Scientist: The target is a thioredoxin family protein from Burkholderiaceae.

Target sequence: MKHLKPQARENTVLKMLLKGFFLLTFLGASASAFAGTQPYNKAQFDGALAHGKPVVIWFHASWCPTCRAQQPAVDRLATSSEMKDVTVFVADFDKETALEKALRVAQQSTFVVFRGGREVARSTGETDEQAIRATWGKAL

Starting binder: DDVLRAFLIAEALWRRFRRIPGVRVRALAVGPRVYFILSGERAPEAAAYLERRGIPASLNPTPEETERILEEFYDERERLQ

Here is the predicted structure of the unmutated complex.
Amino acid sequence: MKHLKPQARENTVLKMLLKGFFLLTFLGASASAFAGTQPYNKAQFDGALAHGKPVVIWFHASWCPTCRAQQPAVDRLATSSEMKDVTVFVADFDKETALEKALRVAQQSTFVVFRGGREVARSTGETDEQAIRATWGKAL
Amino acid sequence: DDVLRAFLIAEALWRRFRRIPGVRVRALAVGPRVYFILSGERAPEAAAYLERRGIPASLNPTPEETERILEEFYDERERLQ
């Protein structure tokens, strides 16, 4: 009628389950967080330019049909070995008004490309992958 | 809503006009308002289309006029944020 053994066993199994769950969530978060692009962040962008890193900013809006048409090319290029050294920021066109003013960006579907801390190319409304590739390639 | 509709109209007309040889176009959408900057040899045709629809545009602006238009656009976007 005493249950001390089952209670001790249940605590051991619970600790093992919590340990496994924590490890799974950590690995999942680390392994799948990026598909070759990252959200625009001012400090990260400023740091990338200060170190002369290749950068592309994509001004994107979820309601934008042209941006939707760009998505397949962006996904392929941002994960390609050719563009592995390029940092691709996705800037929310509806929110990043200060960045848009600073860069003179007036429309969504715009790519702005930097090499050595300076803008070297841009395009607006381009959906052809080879044309996007040529524009982004100026960062290298 | 009126803001989303303005953005979609601006994009649709911009996509149409940018394909016309001799037309250079920028579409500026702020809140429910849409404004166009048109340049080039055939830009008057696009301007006439917009005028008939009550959509404001500048036709063949100087660089100084263009900068003034863009500064107002950026200022208004910041106000509506």

Colleague: All structures and binding effects here are model predictions, untested by any assay.

Scientist: Is the binder mutation E71Y likely to hurt the interaction?

Colleague: Yes, it likely hurts it badly. E71, in binder helix 3, forms a salt bridge with target R104, whereas tyrosine finds no steady contact. The bridge from binder D75 to target K101 also disappears. These losses alone may not explain so large a drop.

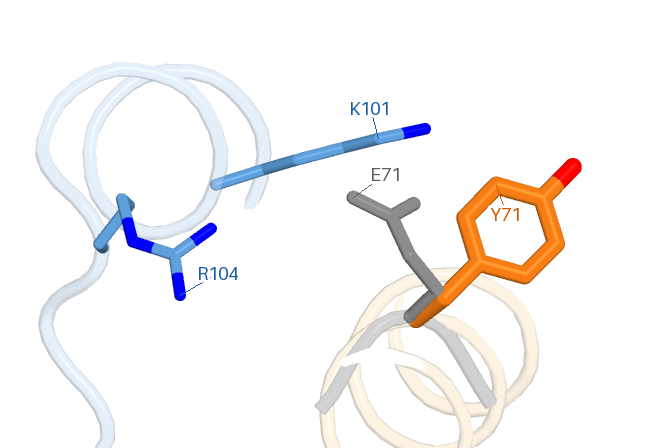
E71Y near target K101 and R104, with the old side chain gray, the new one orange and target residues blue. Dashes in these pictures mark polar contacts in a single prediction; the description keeps to bonds found in a majority of the models.

Scientist: Is binding lower or higher after E11R?

Colleague: Much lower, by prediction. E11, in binder helix 1, rests against target P65 and hydrogen-bonds to both the backbone and side chain of target T66. With arginine, the model cannot place the binder reliably. The site probably needs a hydrogen-bond acceptor, and arginine's side chain is a donor.

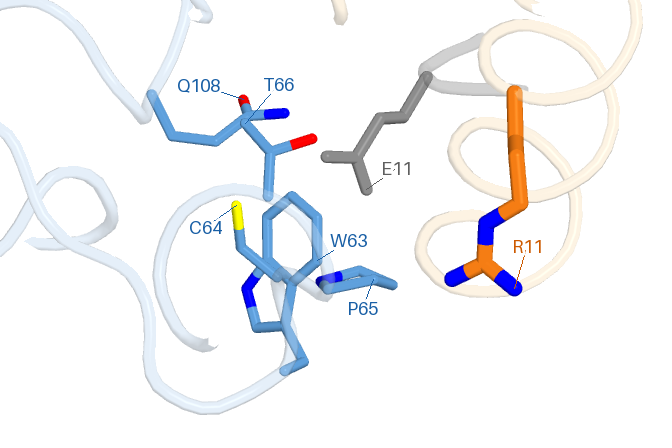
E11R laid onto the template's pose, near target W63, P65 and T66.

Scientist: Suppose R77I were present. Would this be a poorer binder?

Colleague: Yes, a far poorer one in the model. From helix 3, R77 lies against target F93 and T97, hydrogen-bonds to the F93 backbone and pairs with target E100. Isoleucine can make neither polar interaction, which may be why no dependable complex emerges.

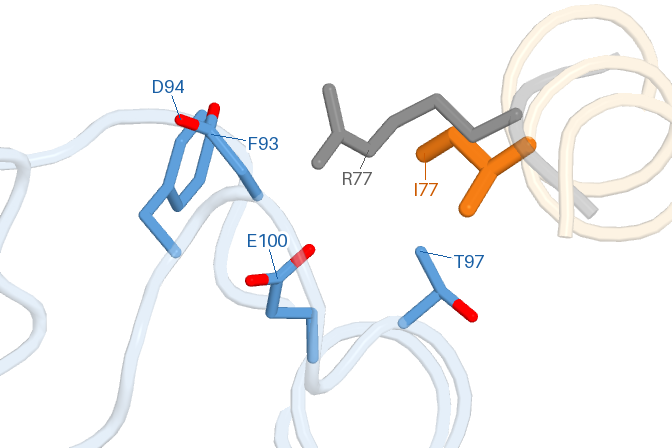
R77I laid onto the template's pose, near target F93, T97 and E100.

Scientist: If R15P were adopted, would it be worth keeping?

Colleague: No, predicted binding declines steeply, and the binder's placement becomes uncertain. R15 only grazes target P65 and T66, so lost contacts explain little. Proline may instead distort helix 1 one turn from binder E11.

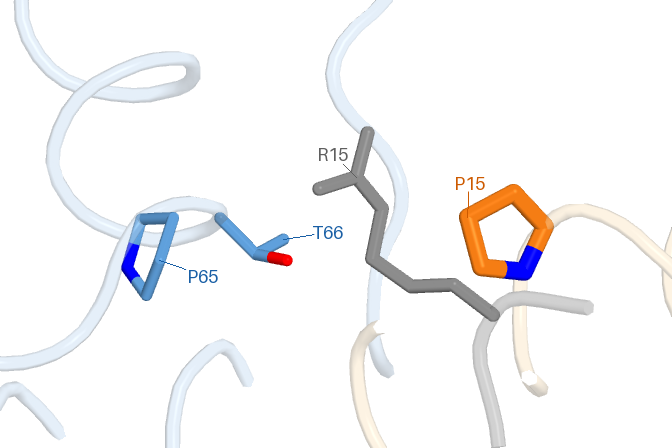
R15P near target P65 and T66.

Scientist: Is W14Y bad news for binding?

Colleague: Yes, the predicted affinity falls. W14, in helix 1, covers target Q107, T124 and G125. Tyrosine keeps the first two and hydrogen-bonds to the T124 backbone, but loses G125. Elsewhere, binder R18 gains a salt bridge to target E126, while binder Y74 loses its bond to the target R104 backbone, among other shifts. Tryptophan's broader ring may matter more than the added polar contacts.

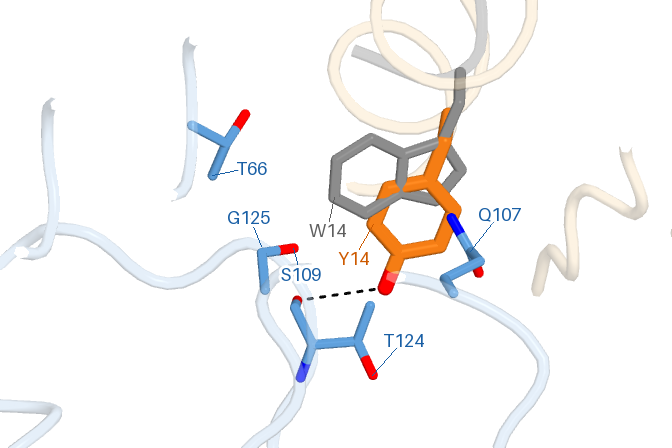
W14Y near target Q107, T124 and G125.

Scientist: I'm deciding whether to order the E11V mutant. Does it bind better or worse than the template, our best design so far?

Colleague: Far worse, the model says, and it settles on no clear arrangement. Valine is short and nonpolar, so it cannot replace glutamate's hydrogen bonds to target T66. Avoiding a positive charge here is apparently not enough.

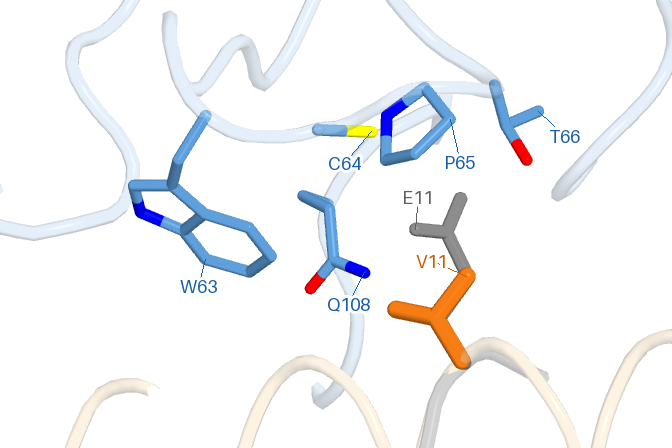
E11V laid onto the template's pose, near target P65 and T66.

Scientist: Would you expect L28R to hurt the interaction?

Colleague: Yes, severely. L28, in binder strand 1, only brushes target A106, yet the mutant has no trustworthy docking. The contacts don't explain this, though a long, charged side chain might disturb the fold or fit poorly near the target.

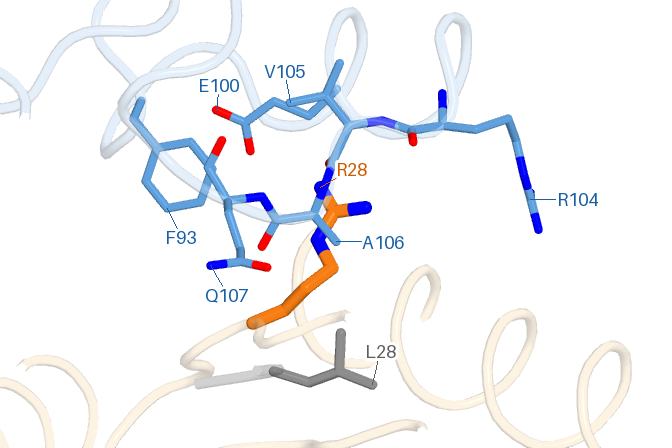
L28R laid onto the template's pose, near target R104, V105 and A106.

Scientist: Does F7P leave binding lower or higher?

Colleague: Higher, according to the prediction, so this mutant becomes the template. Phenylalanine and proline both sit against target W63 from helix 1, so the contacts don't account for the gain. Proline often stacks well on tryptophan, and it may be easier to accommodate this early in the helix.

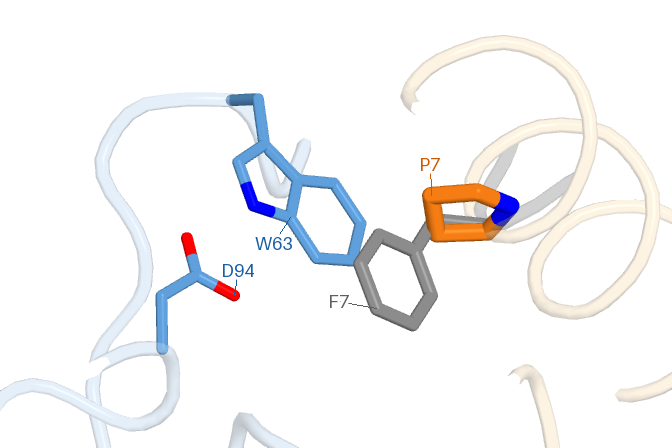
F7P near target W63 and D94.

Scientist: With A27K added, would it become a poorer binder?

Colleague: Yes, much poorer in the prediction. The backbone of A27, in strand 1, hydrogen-bonds to target Q107. Lysine keeps that bond, leans on Q107 and adds a bond to target Q108, but binder E11 loses its bond to the target T66 backbone. The longer side chain may gain local contacts at the expense of a more valuable one.

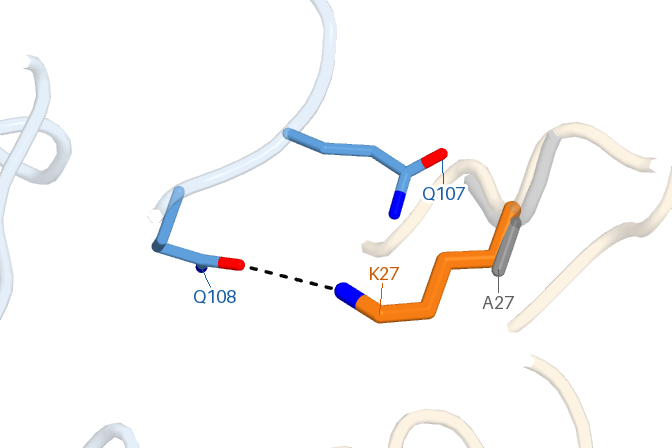
A27K near target Q107 and Q108.

Scientist: Would E67D be worth keeping?

Colleague: Not especially; computed binding barely changes, and the template stays. The shorter acid still forms a salt bridge from helix 3 to target R104. Binder E71 loses a bridge to target K101 that it has in this template, at no evident cost.

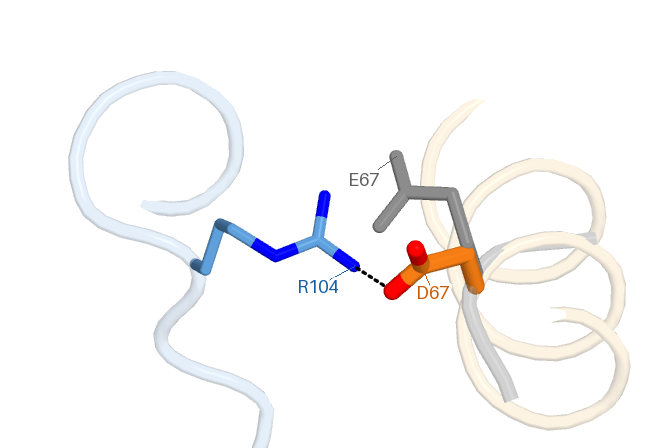
E67D near target R104.

Scientist: And is E67Y bad news?

Colleague: No, it is predicted to be neither good nor bad, so E67 remains. Tyrosine gives up the salt bridge and lies against target R104 instead. Either that packing compensates or the bridge contributes little.

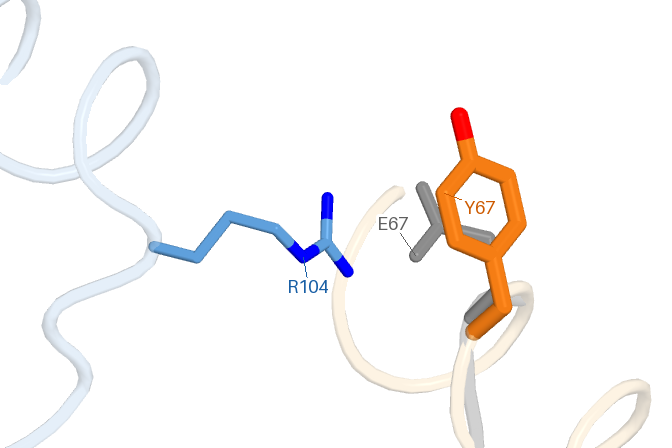
E67Y near target R104.

Scientist: If I ordered the E11Y mutant, would it bind better or worse than the template?

Colleague: Much worse, going by the model, which again finds no convincing complex. Tyrosine can hydrogen-bond, but its bulky, neutral ring probably cannot reproduce the way the carboxylate engages target T66 beside P65.

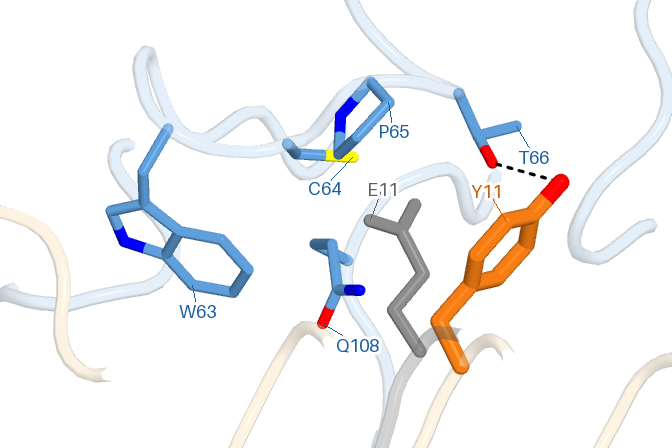
E11Y near target W63, P65 and T66.

Scientist: Is E71K likely to damage the interaction?

Colleague: No, it probably stays the same, and the template is unchanged. E71 bridges to target K101 and R104 here, while lysine holds no lasting contact. Those bridges therefore look dispensable. Tyrosine's penalty, seen on the earlier template, may have more to do with its bulk or ring shape than with the missing charge.

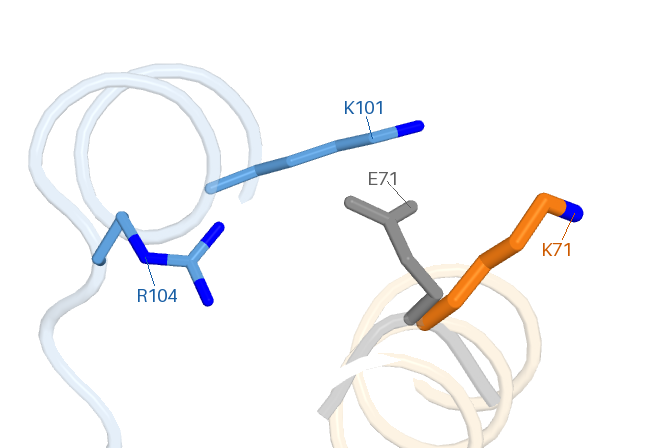
E71K near target K101 and R104.

Scientist: Is affinity lower or higher with R77M?

Colleague: Predicted affinity is far lower, and the binding mode is unresolved. Methionine is long and flexible, but offers neither the hydrogen bond to the target F93 backbone nor the salt bridge to target E100. Together with isoleucine, it suggests that arginine's charged tip is what counts.

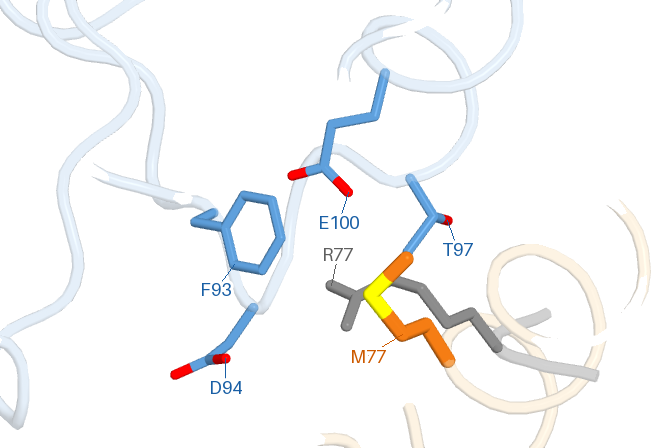
R77M near target F93, T97 and E100.

Scientist: Suppose it carried Y74Q. Would it be a poorer binder?

Colleague: Yes, it is expected to be far poorer. Y74, in helix 3, nestles against target K101, R104 and V105 and hydrogen-bonds to the backbones of the last two. Glutamine yields no credible placement. It can hydrogen-bond too, so the missing ring is the likelier cause.

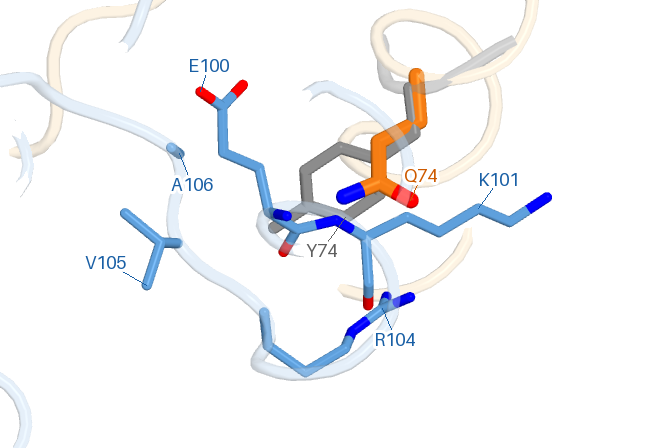
Y74Q laid onto the template's pose, near target K101, R104 and V105.

Scientist: Would L70W be worth adopting?

Colleague: No, modelled binding declines sharply. L70, in helix 3, makes only glancing contact with target R104 and A106. Tryptophan presses on A106, but binder R18 and Y74 lose their bonds to the backbones of target T124 and R104, respectively, and binder E71 loses its bridge to target K101. The large ring may wedge the surfaces apart.

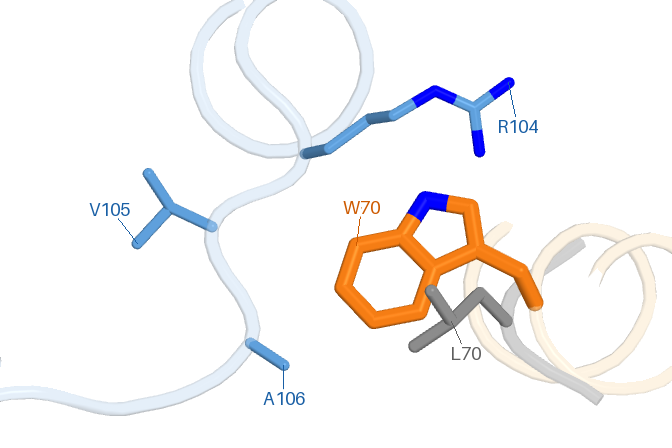
L70W near target R104, V105 and A106.

Scientist: Is Y74F bad news for binding?

Colleague: No, the prediction is good news, and this becomes the template. Losing the hydroxyl removes the bonds to the target backbone, but the ring now touches target E100 and A106 as well as K101, R104 and V105. Binder E78 also settles against target T97. This site seems to reward an aromatic ring among the nonpolar parts of those residues more than it rewards hydrogen bonds.

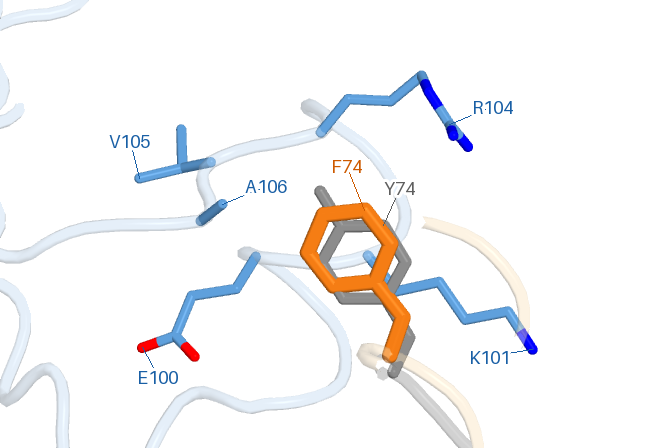
Y74F near target E100, K101, R104, V105 and A106.

Scientist: Should I expect the I9R mutant to bind better or worse than the template?

Colleague: Neither; it is predicted to be about the same and isn't carried forward. Neither side chain has a stable contact with the target from this spot in helix 1, which probably explains the tolerance.

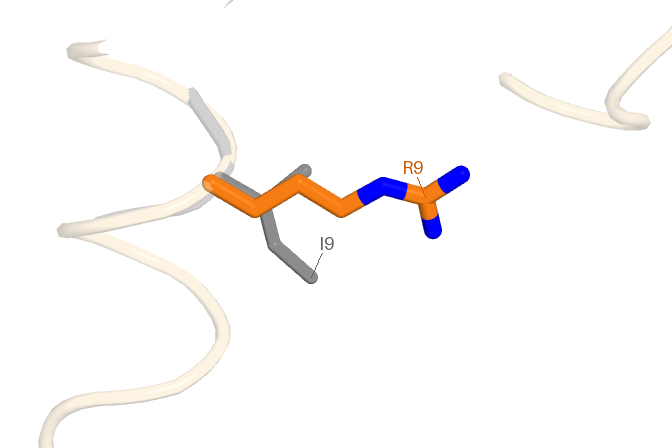
I9R, with no target residue close enough to draw.

Scientist: Is R26I likely to hurt the interaction?

Colleague: No, it probably stays as it is, so R26 is retained. From strand 1, arginine just skims target Q107, and isoleucine just skims Q107 and A106. Neither appears to contribute much.

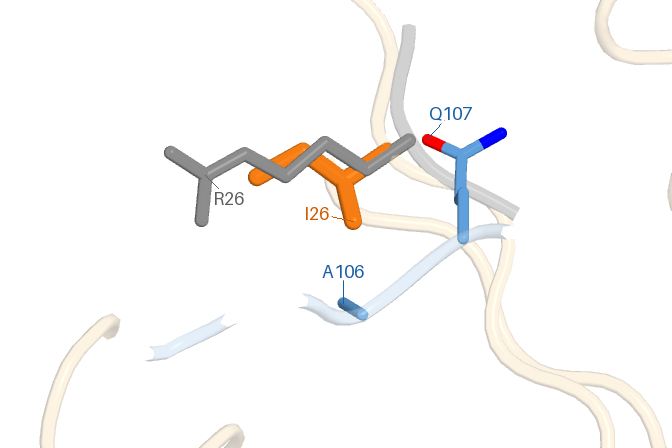
R26I near target A106 and Q107.

Scientist: Which design is best overall?

Colleague: The one with F7P and Y74F. It is predicted to bind better than the starting binder, and its modelled interface is confident.

Final binder: DDVLRAPLIAEALWRRFRRIPGVRVRALAVGPRVYFILSGERAPEAAAYLERRGIPASLNPTPEETERILEEFFDERERLQ

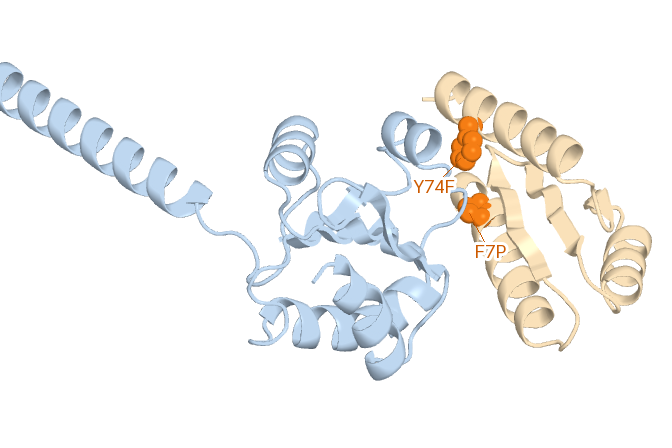
The final complex, with the target pale blue, the binder pale orange and the changed side chains at binder positions 7 and 74 as orange spheres.

Scientist: So what does this target want from a binder?

Colleague: On binder helix 1, the predictions favor glutamate at 11 to accept hydrogen bonds from target T66, tryptophan at 14 across target Q107, T124 and G125, and proline at 7 against target W63. On helix 3, they favor phenylalanine at 74 against the target stretch from E100 to A106, and arginine at 77 to engage target F93 and E100. In strand 1, they prefer alanine to lysine at 27, where the backbone bonds to target Q107.

Binder positions 9, 26 and 67 tolerate the mutations tried, and 71 accepts lysine. The predictions argue against replacing E11 or R77, removing the ring at 74, and introducing proline at 15, arginine at 28, tryptophan at 70 or tyrosine at 71. Extra contacts seem to be of little use when they unsettle the ones that hold the complex together.